Q: A tyrosine on one target helix meets several binder side chains at once, with acidic residues nearby. The target is a colicin D immunity protein domain-containing protein from Aneurinibacillus, possibly just one domain of it.

Its sequence is: MNEEMKKLIQKYLNNEIDIESFSYDFPSLVYDWKHDDVPEEIVDAVGDISEACCNYEPNDDIRAEDEMYLNEKQVRKITEEKYNLILNLGKK

The starting nanobody is: QVQLQESGGGLVQAGGSLRLSCAASGSISFIKRMTWYRQAPGKQREWVATMYGPGRTRYASSVEGRFTLSRDNAKNTVYLQMNSLKPEDTAVYYCNLRYRGEEYWGQGTQVTVSS

This is the structural model for those sequences.
């Protein structure tokens, strides 16, 4: 993933930006991202964070309509797990 | 690659309603983020609405309160419910998706609102 994506994830995980800002901005970066040279495992992990952002729903009634929809804790957990995976894949 | 297919356009009287659909297929299995644009003859294409999440949406001021986005995850489809239609809403409506740095457009669906 590029530096802009990495910086945005770090700001979110460090509580410098909130879930509303992160879940709005991060998918835009991913959807504009050209990743032809990037290992598939990294592409998949970045995509999982983006999909979690797109499934974030703070309204409990709307969120209950589909098991796919996520609260803030679930988005944060996915982001942390996938970001750590990306960092570990990059150490090779 | 990704293919987008709009449907649901037609002729309707002012004050009426239509529901547009944008279905995605191809190398993407699910649309999570999608934008509607419209273009009337002789005018520039204008932004109508964007879906960012299940209930997280934004609308152009000209349509807010009258148009509502929704999605069906199982069908890879996003809907635009258009109520209280006005002659000024007459246009070809396009759905748009950006994916892997590429931009995809549907073919468009004609909406005509008679006075």
């Amino acid at each position: 993933m590029n530096e802009e994506m990495k910086k945005l994830i770090q700001k979110y995980l460090n509580n410098e930006i909130d879930i509303e800002s992160f879940s709005y901005d991060f998918p835009s970066l991913v959807y504009d991202w050209k990743h032809d040279d990037v290992p598939e495992e990294i592409v998949d992990a970045v995509g999982d964070i983006s999909e979690a952002c797109c499934n974030y729903e703070p309204n409990d009634d709307i969120r209950a309509e589909d098991e796919m929809y996520l609260n803030e804790k679930q988005v944060r957990k996915i982001t942390e797990e996938k970001y750590n995976l990306i960092l570990n894949l990059g150490k090779k | 690659q990704v293919q987008l297919q709009e449907s649901g356009g037609g002729l309707v009287q002012a004050g009426g309603s239509l529901r547009l659909s944008c279905a995605a297929s191809g190398s993407i299995s699910f649309i999570k983020r999608m934008t509607w644009y419209r273009q009337a003859p002789g005018k520039q294409r204008e932004w109508v609405a964007t879906m960012y999440g299940p209930g997280r949406t934004r609308y152009a001021s000209s349509v807010e309160g009258r148009f509502t986005l929704s999605r069906d995850n199982a069908k890879n489809t996003v809907y635009l419910q258009m109520n209280s239609l006005k002659p000024e809403d007459t246009a070809v409506y396009y759905c748009n998706l950006r994916y892997r740095g590429e931009e995809y457009w549907g073919q468009g669906t004609q909406v005509t609102v008679s006075s």

How should the changes be read?

A: Structures and outcomes are all computer predictions, and none is a measurement. Numbering runs sequentially along each chain, without an antibody scheme, making that tyrosine Y24. Changes are always in the binder, and each variant is built on and compared with the incumbent, the best design so far.

Q: What happens with R33->D and R98->A?

A: R33 in CDR1 hydrogen-bonds to the target's Y24 backbone and rests against P27 and Y31. R98 in CDR3 meets target Y31 and forms a salt bridge with D32. Computed binding goes down sharply, and no reliable pose emerges. Removing positive charges while adding a negative one probably suits this acidic surface poorly.

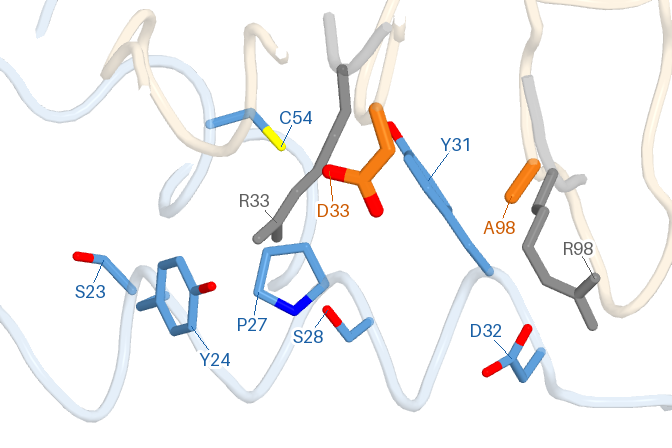
R33->D and R98->A on the earlier pose near target Y24, Y31 and D32, with old side chains gray, new ones orange and target residues blue. Each close-up shows one of several predicted models, with close polar atoms joined by dashes; the text counts only contacts that most of the models share.

Q: And P54->G with R56->I?

A: In CDR2, P54 lies against target N55, E57 and Y69, while R56 pairs with E20, hydrogen-bonds to S23 and touches Y56 and P58. The variant is predicted to impair binding severely and cannot be placed with confidence. Glycine may loosen the loop, and isoleucine cannot make arginine's polar bonds.

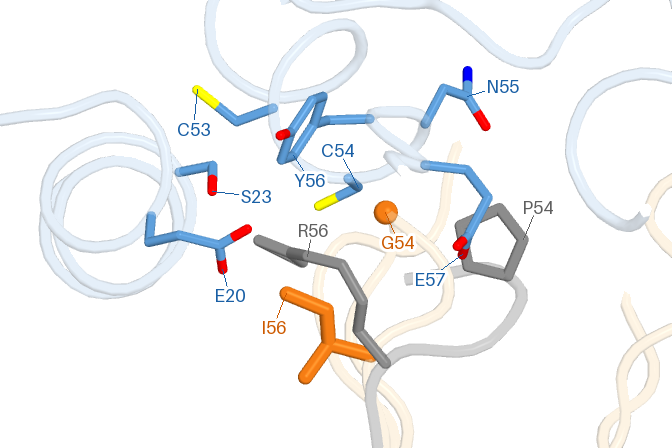
P54->G and R56->I on the earlier pose near target E20, N55 and E57.

Q: How about Y52->D and R56->Y?

A: Y52 in CDR2 leans on target Y24, and R56 holds the salt bridge to E20. The pair underperforms badly in silico, leaving the pose uncertain. Trading a positive charge for a negative one near target E20 may be repulsive.

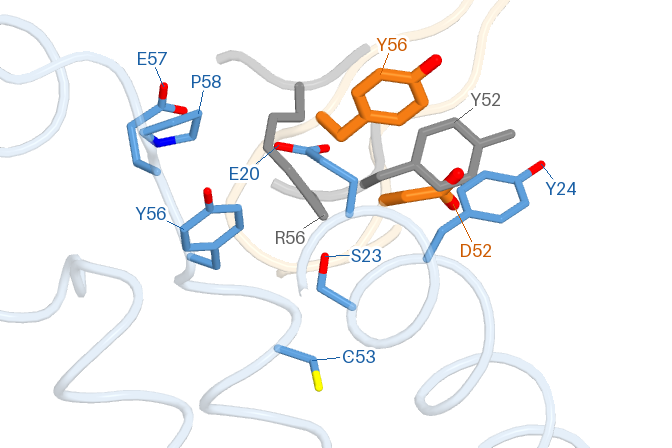
Y52->D and R56->Y on the earlier pose near target E20 and Y24.

Q: What about R58->N with L97->V?

A: R58 in CDR2 touches and hydrogen-bonds to target Y24, while L97 in CDR3 has no lasting target contact. This is expected to reduce affinity greatly. With no dependable pose, the cause is unclear and could lie with either change.

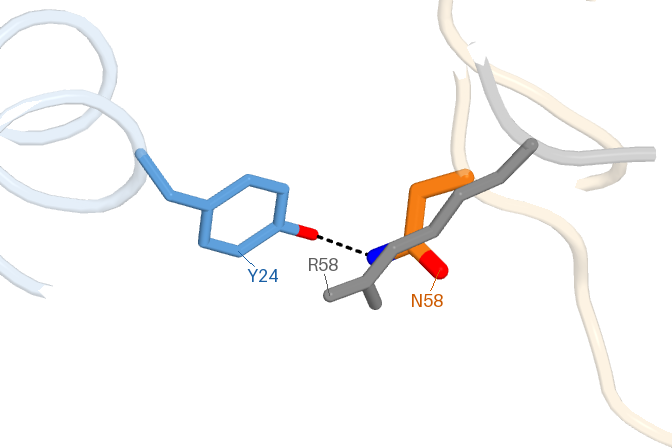
R58->N beside target Y24.

Q: Suppose R33->N comes with R98->Y?

A: These arginines flank target Y31, reaching the Y24 backbone and D32 respectively. The combination is computed to be strongly unfavorable, with no trustworthy placement. Both replacements can hydrogen-bond, so polarity alone seems insufficient for this pair of positions.

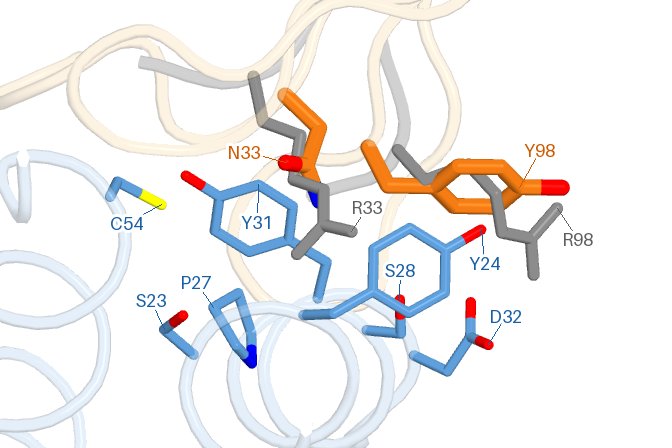
R33->N and R98->Y on the earlier pose near target Y24, Y31 and D32.

Q: What do K32->N and G101->V do?

A: K32 in CDR1 forms a salt bridge with target E51 and touches C54. G101 in CDR3 makes a backbone hydrogen bond with target Y31. The variant is predicted to improve binding and becomes the incumbent. N32 keeps the C54 contact, while V101 nestles against target V30, H35 and V43 and bonds to H35 through its backbone. Binder Y52 gains a hydrogen bond to E20 and R100 one to S50, though R58 loses its bond to Y24. Valine plausibly fills a hydrophobic recess, but neither change is tested alone.

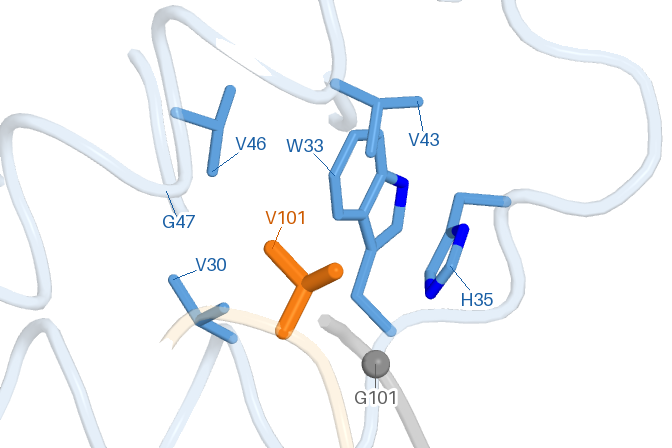
G101->V near target V30, H35 and V43, with the old binder overlaid on the new pose.

Q: And G53->R with R98->P?

A: G53 in CDR2 only grazes target C54 and Y56, and R98 rests on Y31. Computed binding goes down. R53 gains salt bridges to target E20 and E57, and P98 still meets Y31, but binder Y52 loses its bond to E20 and R33 its bond to S28. The added arginine may disturb its neighbors, or proline may strain CDR3.

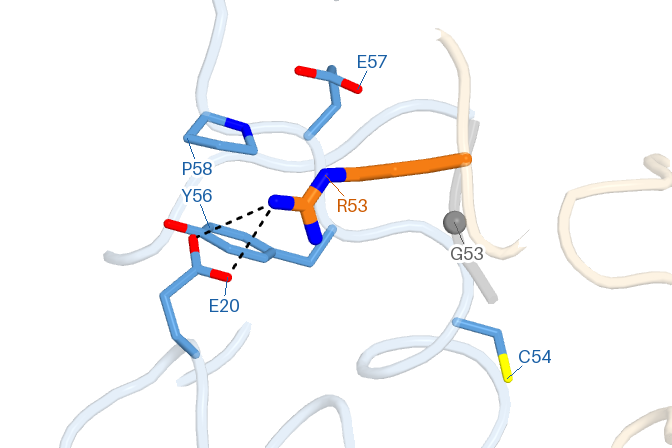
G53->R near target E20, E57 and P58.

Q: What follows from F30->G and V101->G?

A: F30 in CDR1 brushes target N55 and M68, and V101 sits against V30, H35 and V43. The variant underperforms by a wide margin in silico. The binder adopts another pose, with G30 skimming target Y31 and G101 skimming Y24. Lost packing and looser loops are both plausible causes.

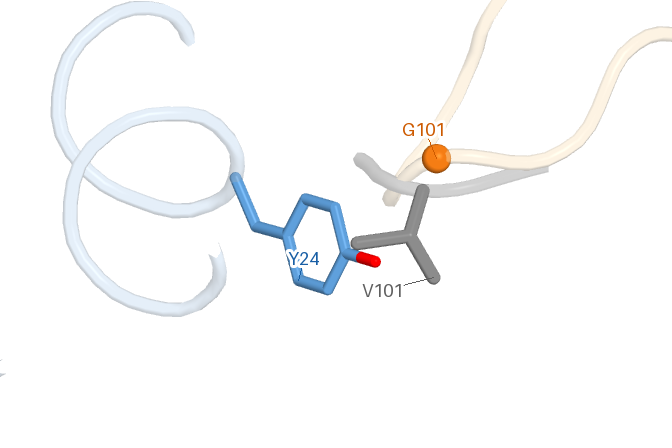
V101->G near target Y24, with the old binder overlaid on the new pose.

Q: How does R56->I fare with R100->T?

A: Besides its E20 and S23 bonds, R56 reaches the backbone of target C53 and Y56. R100 in CDR3 lies along target G47, forms salt bridges with D48 and E51 and bonds to the D44 backbone. The changes are expected to reduce affinity steeply, and no credible pose remains. Short, uncharged side chains probably cannot serve either acidic patch.

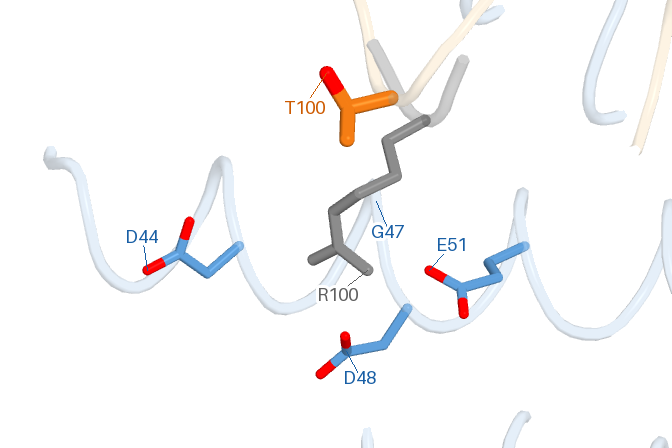
R100->T on the earlier pose near target D44, D48 and E51.

Q: What about R33->Y and R56->Y?

A: R33 bonds to target S28 and the backbone of S23 and Y24, while R56 ties into the E20 patch. Computed binding goes down heavily, and the pose shifts. Binder Y33 touches P27 and C54 and keeps the S28 bond, while binder Y56 merely rests against E20. Tyrosine apparently cannot reproduce arginine's spread of hydrogen bonds.

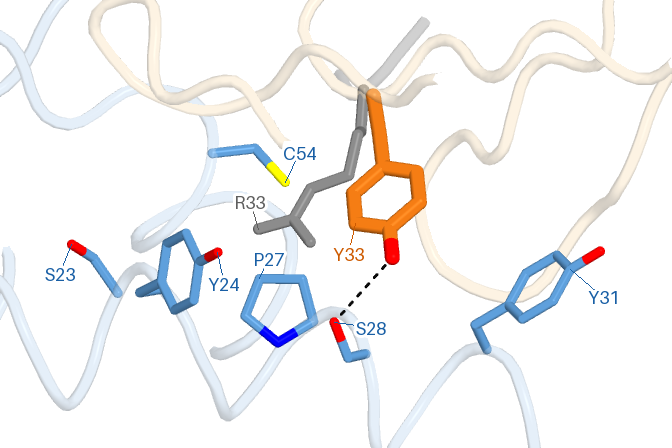
R33->Y near target S23, Y24, P27 and S28.

Q: And R100->L with V101->M?

A: R100 engages target D48 and E51, and V101 occupies the recess by H35. This is computed to be highly unfavorable. The binder docks differently, putting L100 on target Y24 and M101 on Y56 and P58. Leucine offers the acids no charge, and methionine may fit the recess poorly.

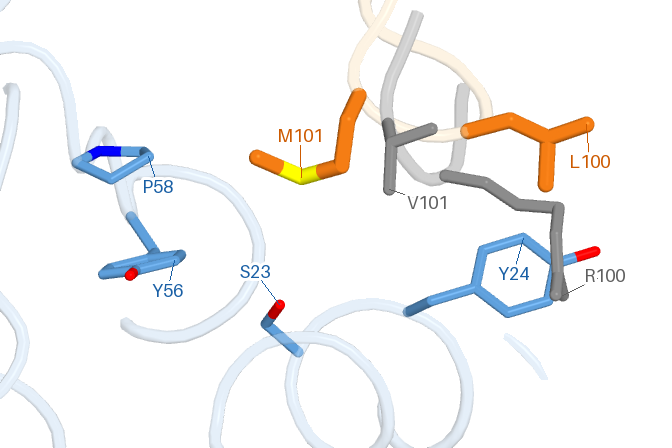
R100->L and V101->M near target Y24, Y56 and P58, with the old binder overlaid on the new pose.

Q: What comes of F30->N and R33->V?

A: F30 lightly touches target N55 and M68, and R33 bonds to S23, Y24 and S28. The variant is predicted to impair binding greatly. N30 hydrogen-bonds to target N55 and meets M68, but V33 only grazes C54. Losing the R33 bonds likely outweighs the new one.

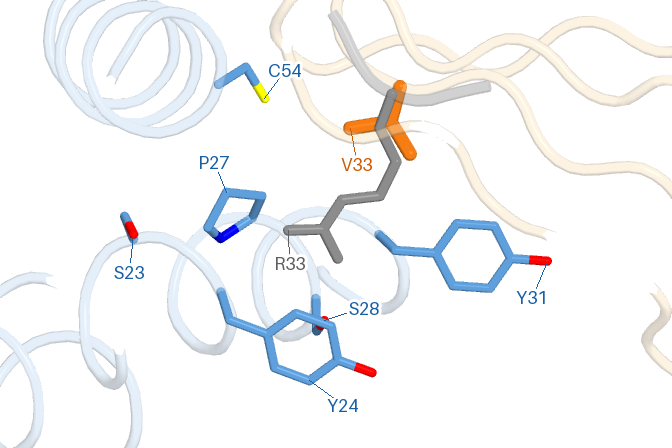
R33->V near target Y24, S28 and C54.

Q: How about Y52->E and R58->L?

A: Both old residues lean on target Y24, and Y52 also hydrogen-bonds to E20. The pair heavily underperforms in silico. E52 hardly reaches Y24, L58 has no stable contact, and binder R33 and R56 each lose a hydrogen bond. As with aspartate earlier, an acid at 52 gives up ring packing and may repel target E20.

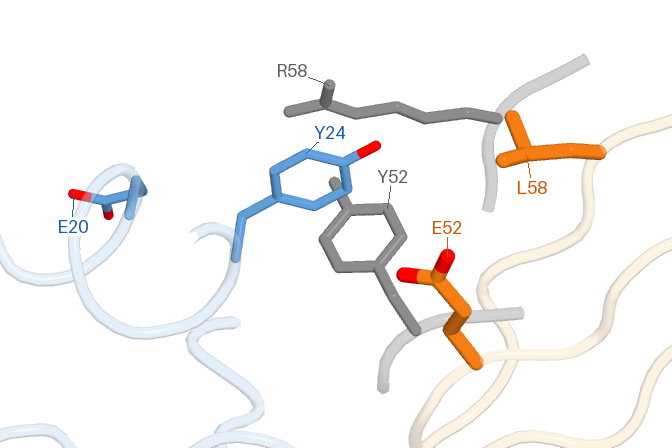
Y52->E and R58->L near target E20 and Y24.

Q: Suppose R56->K is paired with R58->S?

A: R56 bonds to target E20, S23 and the C53 and Y56 backbone, while R58 touches Y24. Computed binding goes down a long way. K56 retains only the E20 salt bridge, and S58 makes no lasting contact. Charge alone seems inadequate at 56, where arginine's branched tip can bond in several directions, though S58 may share the blame.

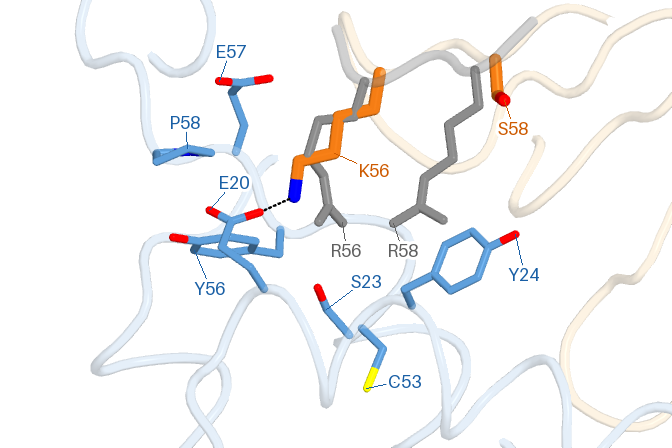
R56->K and R58->S near target E20, S23 and Y24.

Q: What about R58->I and R98->I?

A: R58 rests on target Y24 and R98 on Y31, neither with a salt bridge in the incumbent. The variant is expected to enhance affinity, and both changes carry forward. I58 has no steady target contact, while I98 lies against Y31. Binder V101 trades target V43 for V46, and E102 gains a hydrogen bond to H35. Isoleucine may suit the Y31 ring without bringing an unpaired charge, but the contacts explain no benefit at 58.

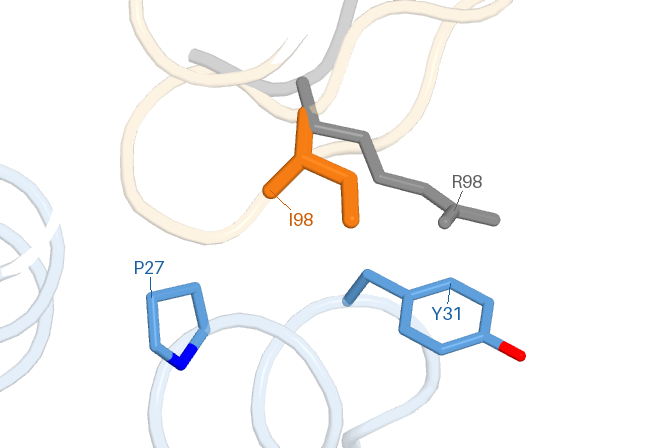
R98->I near target P27 and Y31.

Q: And R33->L with I98->K?

A: R33 keeps its bonds to target S23, Y24 and S28, and I98 sits against Y31. These changes are computed to be very unfavorable. Both new side chains touch Y31, but the R33 bonds vanish, as does the link from binder E102 to H35. Leucine's inability to hydrogen-bond is a likely cause, and a charge at 98 may contribute.

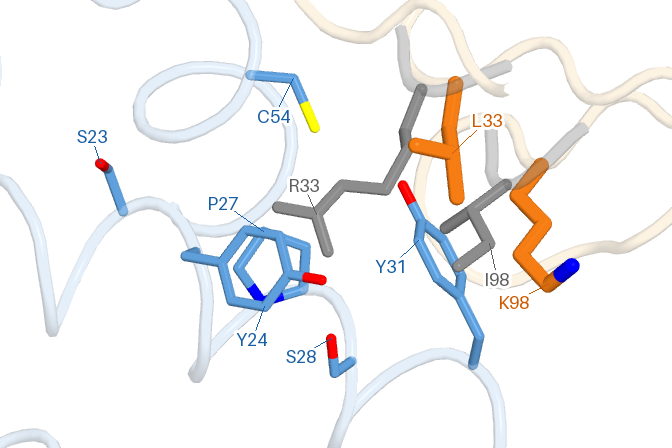
R33->L and I98->K near target Y24, S28 and Y31.

Q: What do R100->L and E102->L do?

A: R100 pairs with target D48 and E51, and E102 in CDR3 hydrogen-bonds to H35. The variant is predicted to impair binding severely and yields no reliable pose. Hydrophobic side chains presumably leave these polar partners unsatisfied.

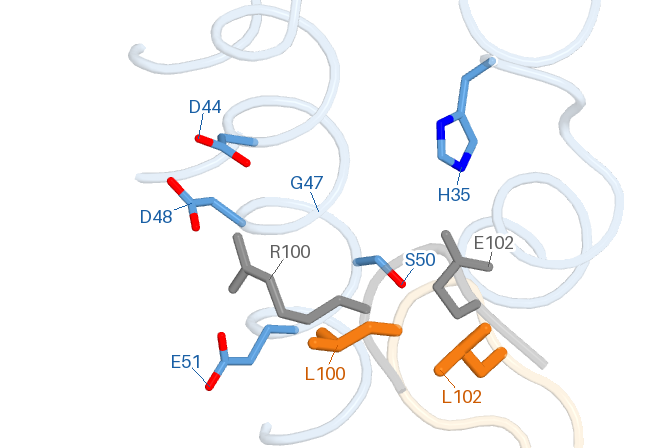
R100->L and E102->L near target H35, D48 and E51.

Q: How about R56->Y and R100->E?

A: These arginines supply the salt bridges to target E20 and to D48 and E51. The combination is expected to reduce affinity drastically, and its placement is uncertain. Beyond losing those bridges, glutamate at 100 would probably repel the target's acids.

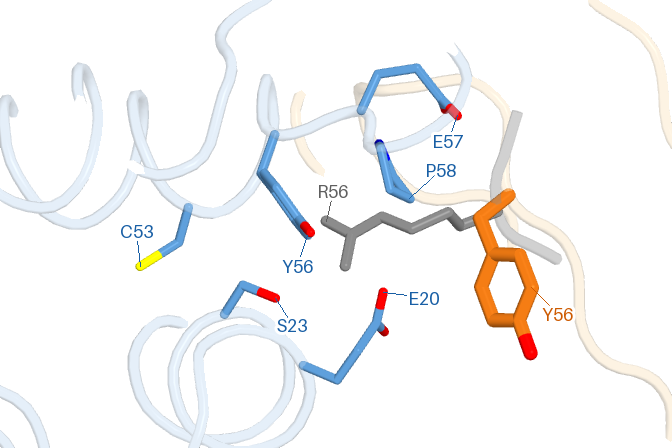
R56->Y on the earlier pose near target E20, S23 and Y56.

Q: And F30->T with E102->D?

A: F30 now lies against target N55, M68 and Y69, and E102 bonds to H35. This variant outperforms the incumbent in silico and replaces it. T30 touches only M68, and D102 keeps the H35 bond. Binder S29 gains a hydrogen bond to target E51, which N32 and R100 also press against. The smaller threonine may let CDR1 settle closer, though the two effects cannot be separated.

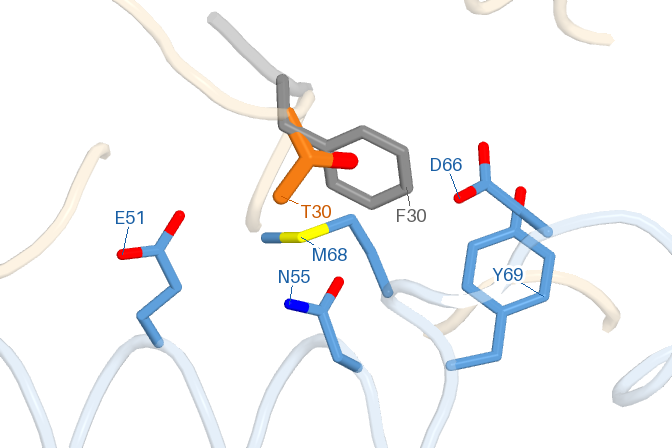
F30->T near target E51, N55, M68 and Y69.

Q: Which design is best overall?

A: This last one, carrying F30->T, K32->N, R58->I, R98->I, G101->V and E102->D. It far outperforms the start in silico, and its interface is predicted with confidence.

Its sequence is: QVQLQESGGGLVQAGGSLRLSCAASGSISTINRMTWYRQAPGKQREWVATMYGPGRTIYASSVEGRFTLSRDNAKNTVYLQMNSLKPEDTAVYYCNLIYRVDEYWGQGTQVTVSS

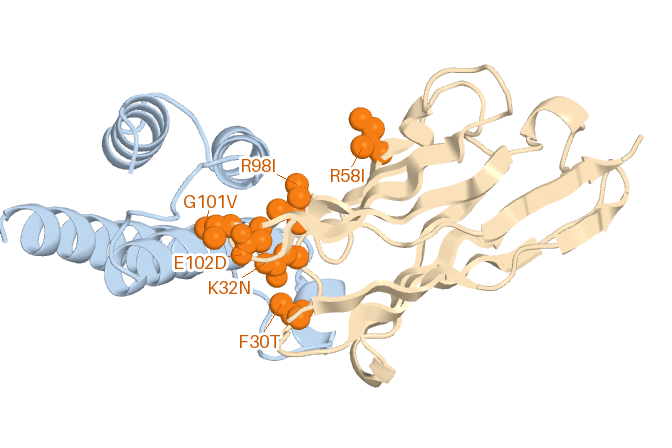
The whole final complex, with the target pale blue, the binder pale orange and side chains that differ from the start as orange spheres.

Q: What does this target want from a binder?

A: The predictions favor arginine at binder positions 33, 56 and 100. R33 bonds to target S28 and the backbone around Y24, R56 serves E20 and nearby backbone, and R100 pairs with D48 and E51. They also favor tyrosine at 52 against Y24, compact hydrophobic residues at 98 against Y31 and at 101 by W33, H35 and V46, and a hydrogen-bonding acid at 102 for H35. Smaller polar residues fit at 30 and 32, and position 58 needs no direct contact.

The predictions argue against acids at 33, 52 or 100, glycine replacing side chains that make contact, and any replacement tried for the three central arginines, even lysine at 56. Extra salt bridges do not guarantee a predicted gain. Since all changes come in pairs, each single-position preference remains an inference.